# Minibinder variants against a DUF4180 domain-containing protein

The target is a DUF4180 domain-containing protein from the Bacteroidota/Chlorobiota group.

Target sequence: MKIILIIGMNTHTIDYTNPELPKGITAEMIEQGTKATVNKLSSIGFQAELFLIDAGTVAPGNLEQLVRRVNYDGIVVGNGIRGVASNFILFEQIINIIHENAPKSKIIFNTLPNNTDEAVKRWL

Starting binder sequence: GAAELAAENAELVRRWRAMLEERAGEPFSEEEREIARRLDAETDPDEGLNLMFQWLFAVHRRER

Predicted starting complex, target first:
């Protein structure tokens, strides 16, 4: 059994007036996409865990401690971090935490809220 | 479970289809109109949700 960490934004803290986000996207849509992709991962034998970051956070909290403690096979950095320009520093910090503390984990990128299973299958 | 998730996906897709019909007069690109046609024909709720996201991000890329 393989274990996946999905790093994303806490949808209830996002400023949806931010022009870097797709117009019309809502917390409900993102949350439903996440539920769908976790369910698809479970159906193909992956256990997924979420690590959610509040918007405006410049350091990703306990991520370092978590990835040292749990040997994730894959770590997905969500499009809400990677694809939003104002999150550039947060994204850089996340990548370096993974590089330093979980070098055996595959770093994986989704492109839509509900296609993480396809992204995981490219590597695991 | 899986049946409930599929029903929730289908409901979001239904709401999105209604929104697209209401906005049909707007000058969407051919790519966006093709995604909308695929969404209108799609019966799998999970693929419908995927097409909804594809449409949303296609519009976003064009407007950036």
């Amino acid at each position: 059994m393989k274990i996946i960490l999905i790093i994303g934004m806490n949808t209830h803290t996002i400023d949806y007036t931010n022009p870097e986000l797709p117009k019309g996207i809502t917390a409900e849509m993102i949350e439903q996409g996440t539920k769908a992709t976790v369910n698809k991962l479970s159906s193909i034998g992956f256990q997924a865990e979420l690590f959610l970051i509040d918007a405006g956070t410049v350091a990703p909290g306990n991520l370092e401690q978590l990835v040292r403690r749990v040997n994730y096979d894959g770590i997905v950095v969500g499009n809400g971090i990677r694809g939003v320009a104002s999150n550039f520093i947060l994204f850089e910090q996340i990548i370096n935490i993974i590089h330093e503390n979980a070098p055996k984990s595959k770093i994986i990128f989704n492109t839509l809220p509900n296609n993480t299973d396809e992204a995981v299958k490219r590597w695991l | 479970g899986a049946a409930e998730l599929a029903a929730e996906n289908a409901e979001l897709v239904r709401r999105w289809r209604a929104m697209l019909e209401e906005r049909a007069g707007e000058p969407f690109s051919e790519e966006e109109r093709e995604i909308a046609r695929r969404l209108d024909a799609e019966t799998d709720p999970d693929e419908g949700l995927n097409l909804m996201f594809q449409w949303l991000f296609a519009v976003h890329r064009r407007e950036r």

Every structure and outcome here is a computational prediction, and none is a laboratory measurement.

## Candidate 1: N9→Y

The edit modeled here is N9→Y, and it appears to impair binding. In binder helix 1, N9 hydrogen-bonds to target Q32. Tyrosine instead lies against target A36 and bonds to its backbone, while binder M52 loses contact with target M29. The bulky ring may disturb how the helices sit. The starting design remains the incumbent.

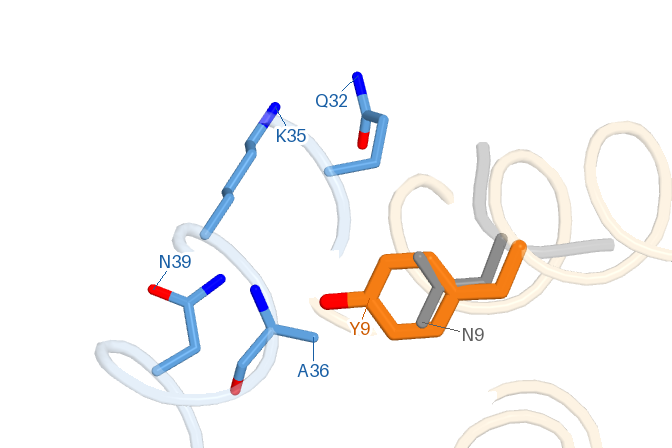
N9→Y near target Q32, K35, A36 and N39, with the old side chain gray, the new one orange and target residues blue. Dashes in these pictures mark polar contacts in a single prediction; the description keeps to bonds found in a majority of the models.

## Candidate 2: V59→Q

Predicted affinity after V59→Q is improved. Valine, in binder helix 3, has no steady target contact, whereas the longer, polar glutamine hydrogen-bonds to the backbone of target K23. Binder L56 also gains contact with target G24, suggesting a firmer hold on this loop. This candidate becomes the incumbent.

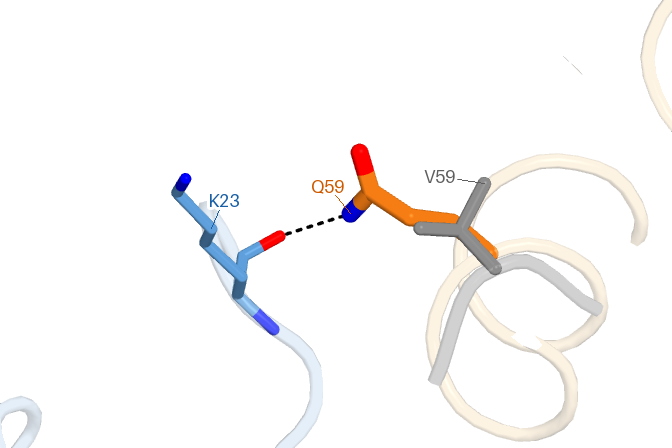
V59→Q beside target K23.

## Candidate 3: N50→T

Binding with N50→T is predicted to improve. Asparagine in helix 3 only grazes target L112, N114 and N115, but threonine hydrogen-bonds to N114. Binder D46 gains two hydrogen bonds to that same residue and packing against target K40, although binder L56 loses target P22. The compact hydroxyl side chain may fit this loop better. The edit is kept.

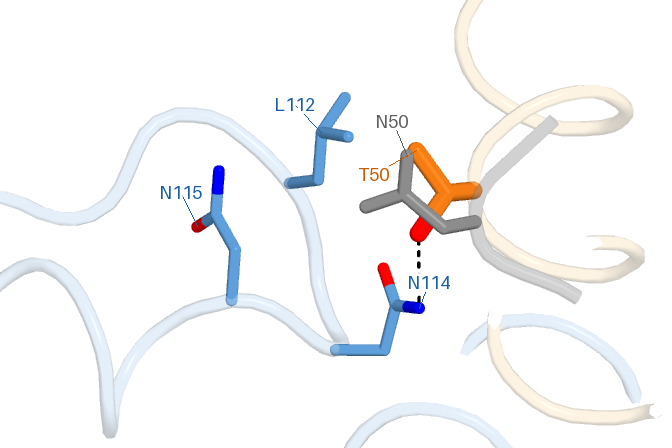
N50→T with target L112, N114 and N115.

## Candidate 4: N9→L

In the model, N9→L appears to leave binding unaffected. In this incumbent, N9 only brushes target Q32 and A36, while leucine rests against Q32. Binder L49, T50 and L56 gain contacts, but F53 loses target G33 and N114, so the changes may cancel. The incumbent stands.

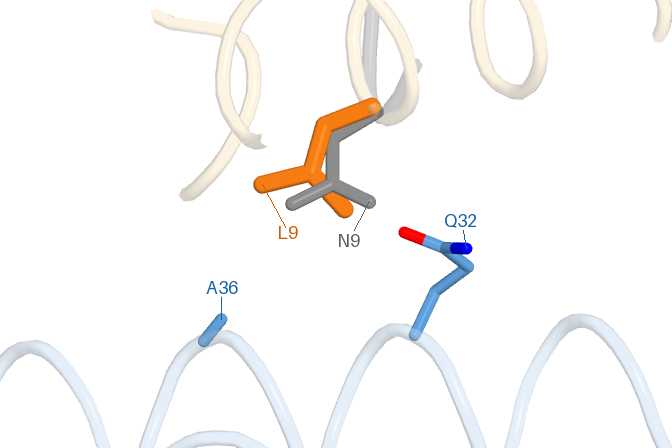
N9→L near target Q32 and A36.

## Candidate 5: F57→M

Computed affinity after F57→M is essentially unchanged. The phenylalanine ring in helix 3 sits against target P22 and L112, whereas flexible methionine merely skims P22. Elsewhere, binder L56 gains target M29 and binder L5 loses target N39. The ring seems dispensable, but the incumbent retains it.

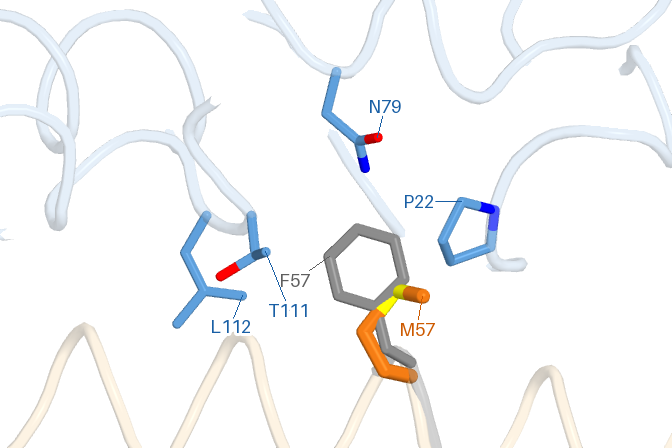
F57→M among target P22, N79, T111 and L112.

## Candidate 6: Q59→W

Predicted binding with Q59→W worsens sharply. Tryptophan leans on target K23 but gives up glutamine's hydrogen bond to its backbone, and a new contact between binder L56 and target M29 does not compensate. This loop probably suits a slender polar partner better than a large ring. Q59 stays.

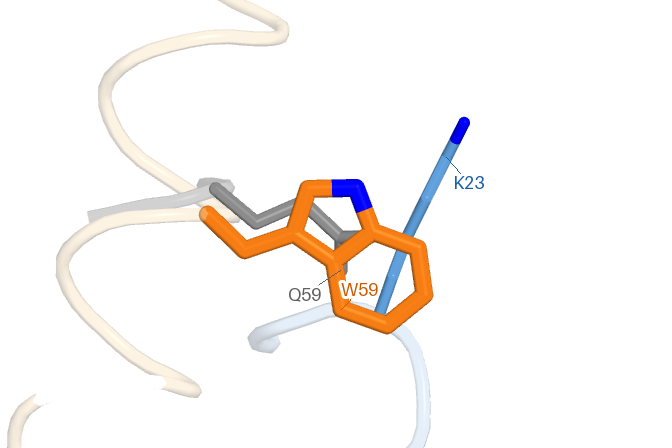
Q59→W beside target K23.

## Candidate 7: W16→F

This candidate models W16→F, which appears to enhance binding. Both rings reach from helix 1 to target M29, and with phenylalanine, binder L56 also meets that methionine. The smaller ring may let the two helices settle more snugly around its nonpolar side chain. The edit joins V59→Q + N50→T in the incumbent.

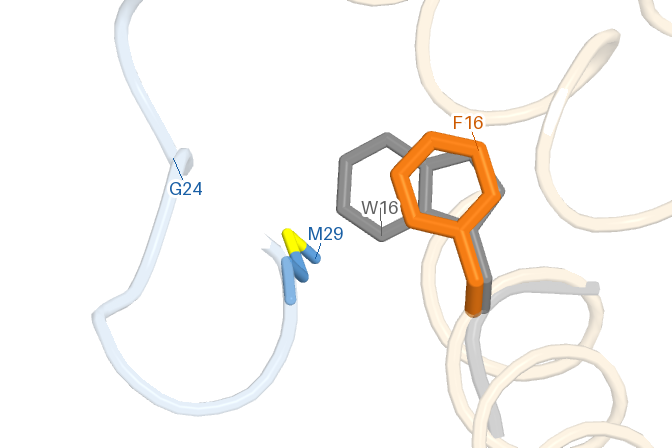
W16→F near target G24 and M29.

## Candidate 8: F57→Y

Expected affinity after F57→Y is about the same. Tyrosine preserves the packing against target P22 and L112 and adds a hydrogen bond to target N79. That bond may only repay the cost of taking the hydroxyl away from water. The edit is not kept.

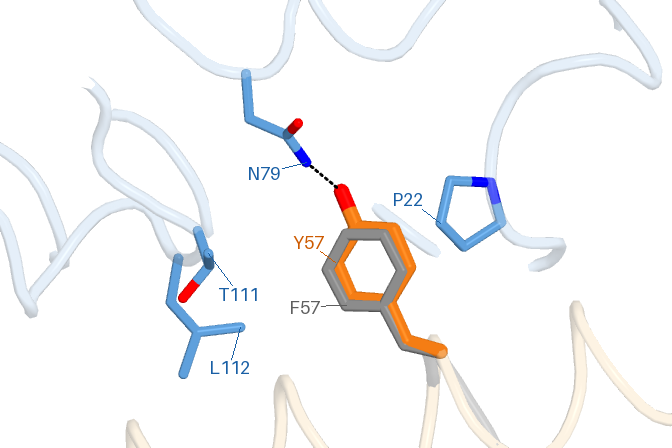
F57→Y among target P22, N79, T111 and L112.

## Candidate 9: L56→G

Modeled binding with L56→G worsens greatly. Leucine in helix 3 covers target G24, I25 and M29, while glycine scarcely reaches the target. Binder T50, F53 and F57 pick up contacts, but Q59 loses its bond to target K23, and packing on target G33 and K40 is lost too. Glycine likely leaves a hydrophobic gap and loosens the helix. L56 stays.

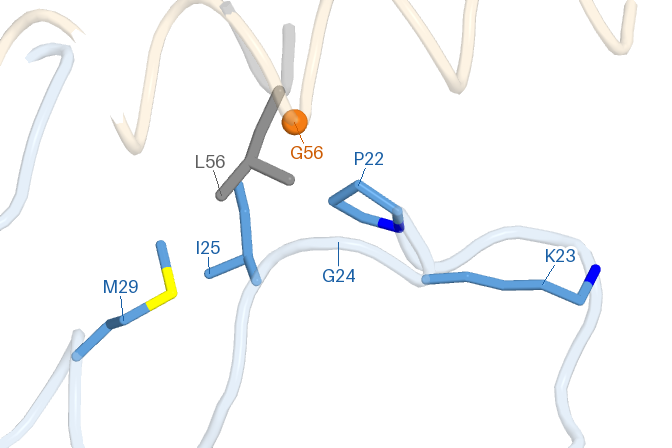
L56→G with target P22, K23, G24, I25 and M29.

## Candidate 10: E8→H

The modeled edit is E8→H, and it appears to leave binding unaffected. Glutamate in helix 1 hydrogen-bonds to target Q32. Histidine does too, while also packing against it and bonding to target E28, and binder E63 gains a salt bridge to target K23. The contacts do not explain the lack of benefit. The incumbent stands.

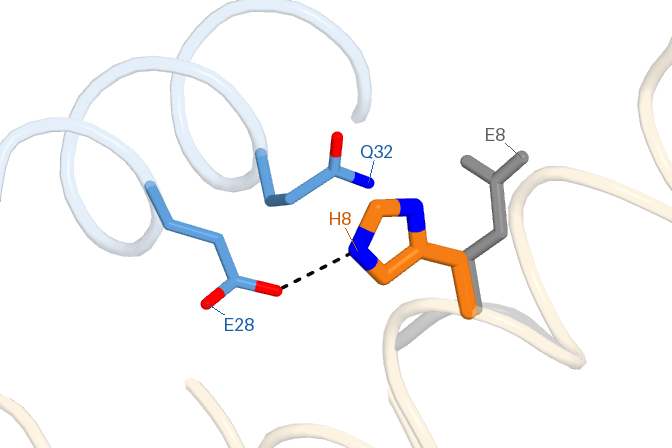
E8→H near target E28 and Q32.

## Candidate 11: F57→M

Predicted affinity after F57→M, now in a binder carrying F16, is essentially unchanged. Packing against target P22 and L112 gives way to a faint touch on P22, with no contact changes elsewhere. This supports the inference that the ring contributes little. The edit is set aside.

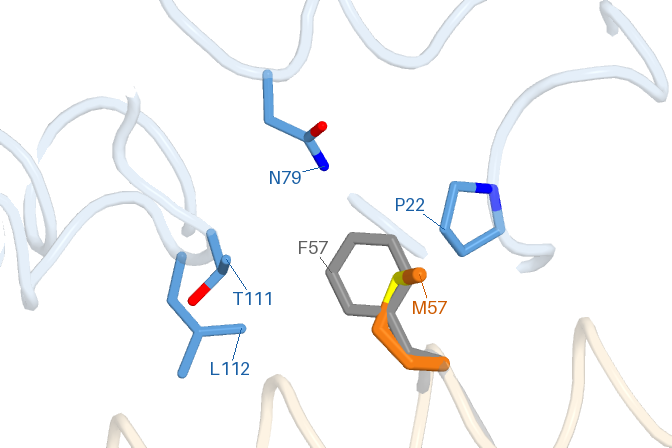
F57→M with target P22, N79, T111 and L112.

## Candidate 12: F57→W

Binding with F57→W is predicted to hold. Tryptophan stays against target P22 but loses L112, and binder F53 loses target G33. There seems to be room for a larger ring here, though no reward for it. F57 stays.

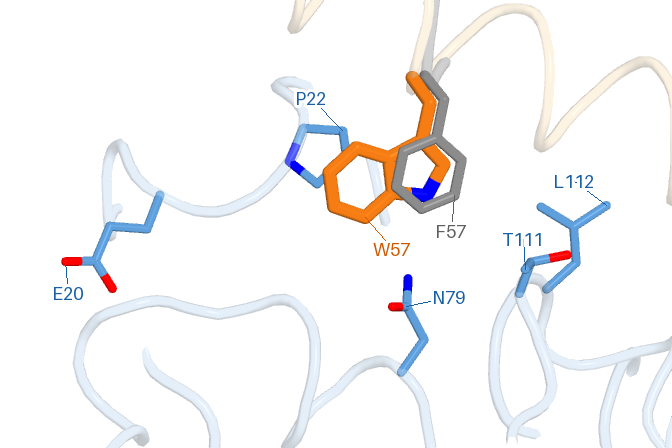
F57→W among target E20, P22, N79, T111 and L112.

## Candidate 13: E8→K

As modeled, E8→K appears to make little difference to binding. Lysine reverses the charge and replaces the hydrogen bond to target Q32 with a glancing contact. Neither that bond nor the negative charge seems essential. The incumbent keeps E8.

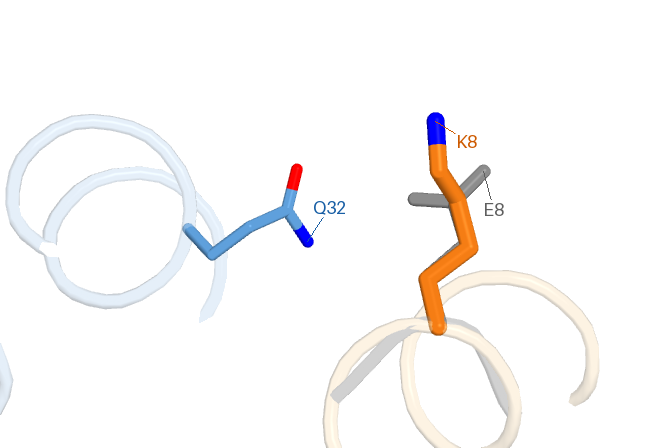
E8→K beside target Q32.

## Candidate 14: F57→L

Computed affinity after F57→L is about level. Where the ring packs against target P22 and L112, leucine only brushes them and T111. Binder L49 and T50 gain packing against target N114 and L112 respectively, which may offset any loss. The incumbent is retained.

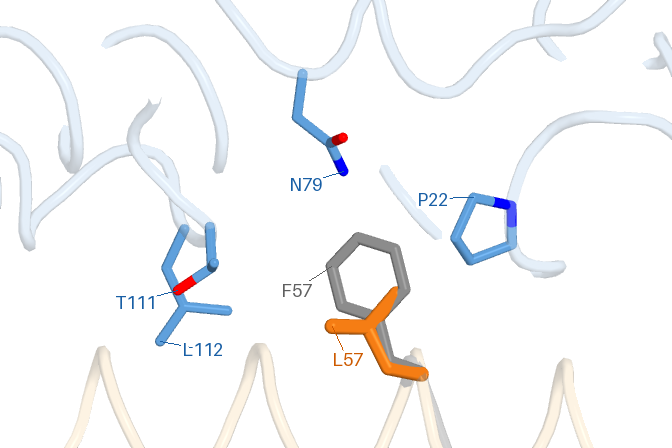
F57→L among target P22, N79, T111 and L112.

## Candidate 15: N9→Q

Predicted binding with N9→Q holds. Here asparagine hydrogen-bonds to target Q32, while the longer glutamine only grazes Q32 and A36. Binder E8 gains a salt bridge to target K35. With leucine also tolerated, tyrosine's penalty more likely reflects bulk than the missing bond. N9 stays.

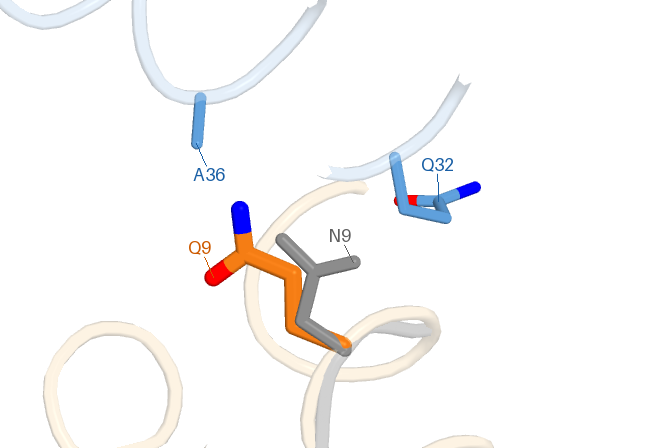
N9→Q near target Q32 and A36.

## Candidate 16: E63→Q

What is modeled in this case is E63→Q, and binding appears unaffected. At the end of helix 3, both side chains hardly meet target K23, so removing the charge probably sacrifices little. The edit is not carried forward.

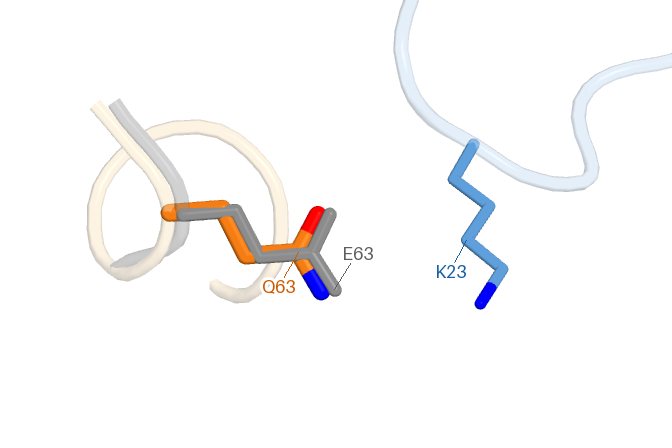
E63→Q beside target K23.

## Candidate 17: D46→N

Expected affinity after D46→N is roughly unchanged. Neutral asparagine in helix 3 loses aspartate's salt bridge and packing with target K40, along with its side-chain bond to target N114. The bond from its own backbone to N114 survives, and binder E63 gains a salt bridge to target K23, which may compensate. D46 stays.

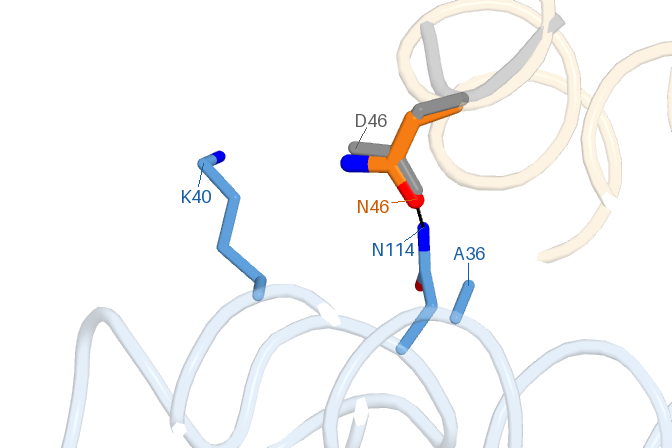
D46→N with target A36, K40 and N114.

## The final design: W16→F + N50→T + V59→Q

The best design in the series carries W16→F + N50→T + V59→Q. It is predicted to bind far better than the start, and its interface is modeled with confidence.

Final binder sequence: GAAELAAENAELVRRFRAMLEERAGEPFSEEEREIARRLDAETDPDEGLTLMFQWLFAQHRRER

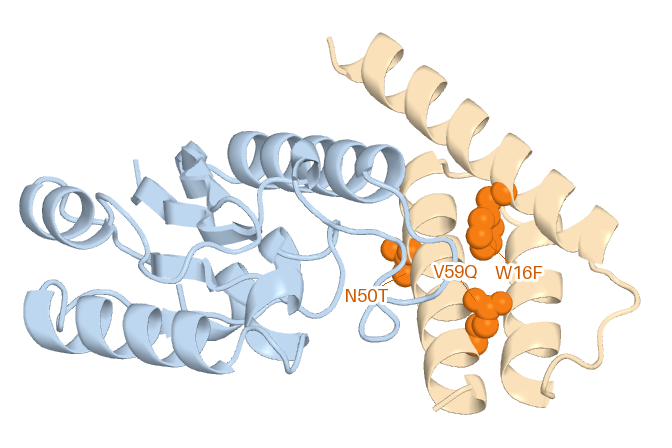
The final complex, with the target pale blue, the binder pale orange and the side chains changed by W16→F + N50→T + V59→Q as orange spheres.

## What this target wants from a binder

The predictions favor a nonpolar cluster around target M29, supplied by binder L12, F16, M52, F53 and L56. Phenylalanine is preferred to tryptophan at position 16, and leucine is strongly preferred to glycine at 56. The other three are untested, as are binder L5 against target K35 and N39, binder R15 paired with target E28, and binder H60 along target E20 to P22.

Beside that cluster, they favor polar side chains that hydrogen-bond to the target's loops: threonine at binder position 50 for target N114, and glutamine at 59 for the backbone of target K23.

Binder positions 8, 46, 57 and 63 tolerate every replacement tried, and extra hydrogen bonds from 8 or 57 bring no predicted gain. The choices to avoid, on these predictions, are tyrosine at binder position 9 and, above all, glycine at 56 and tryptophan at 59.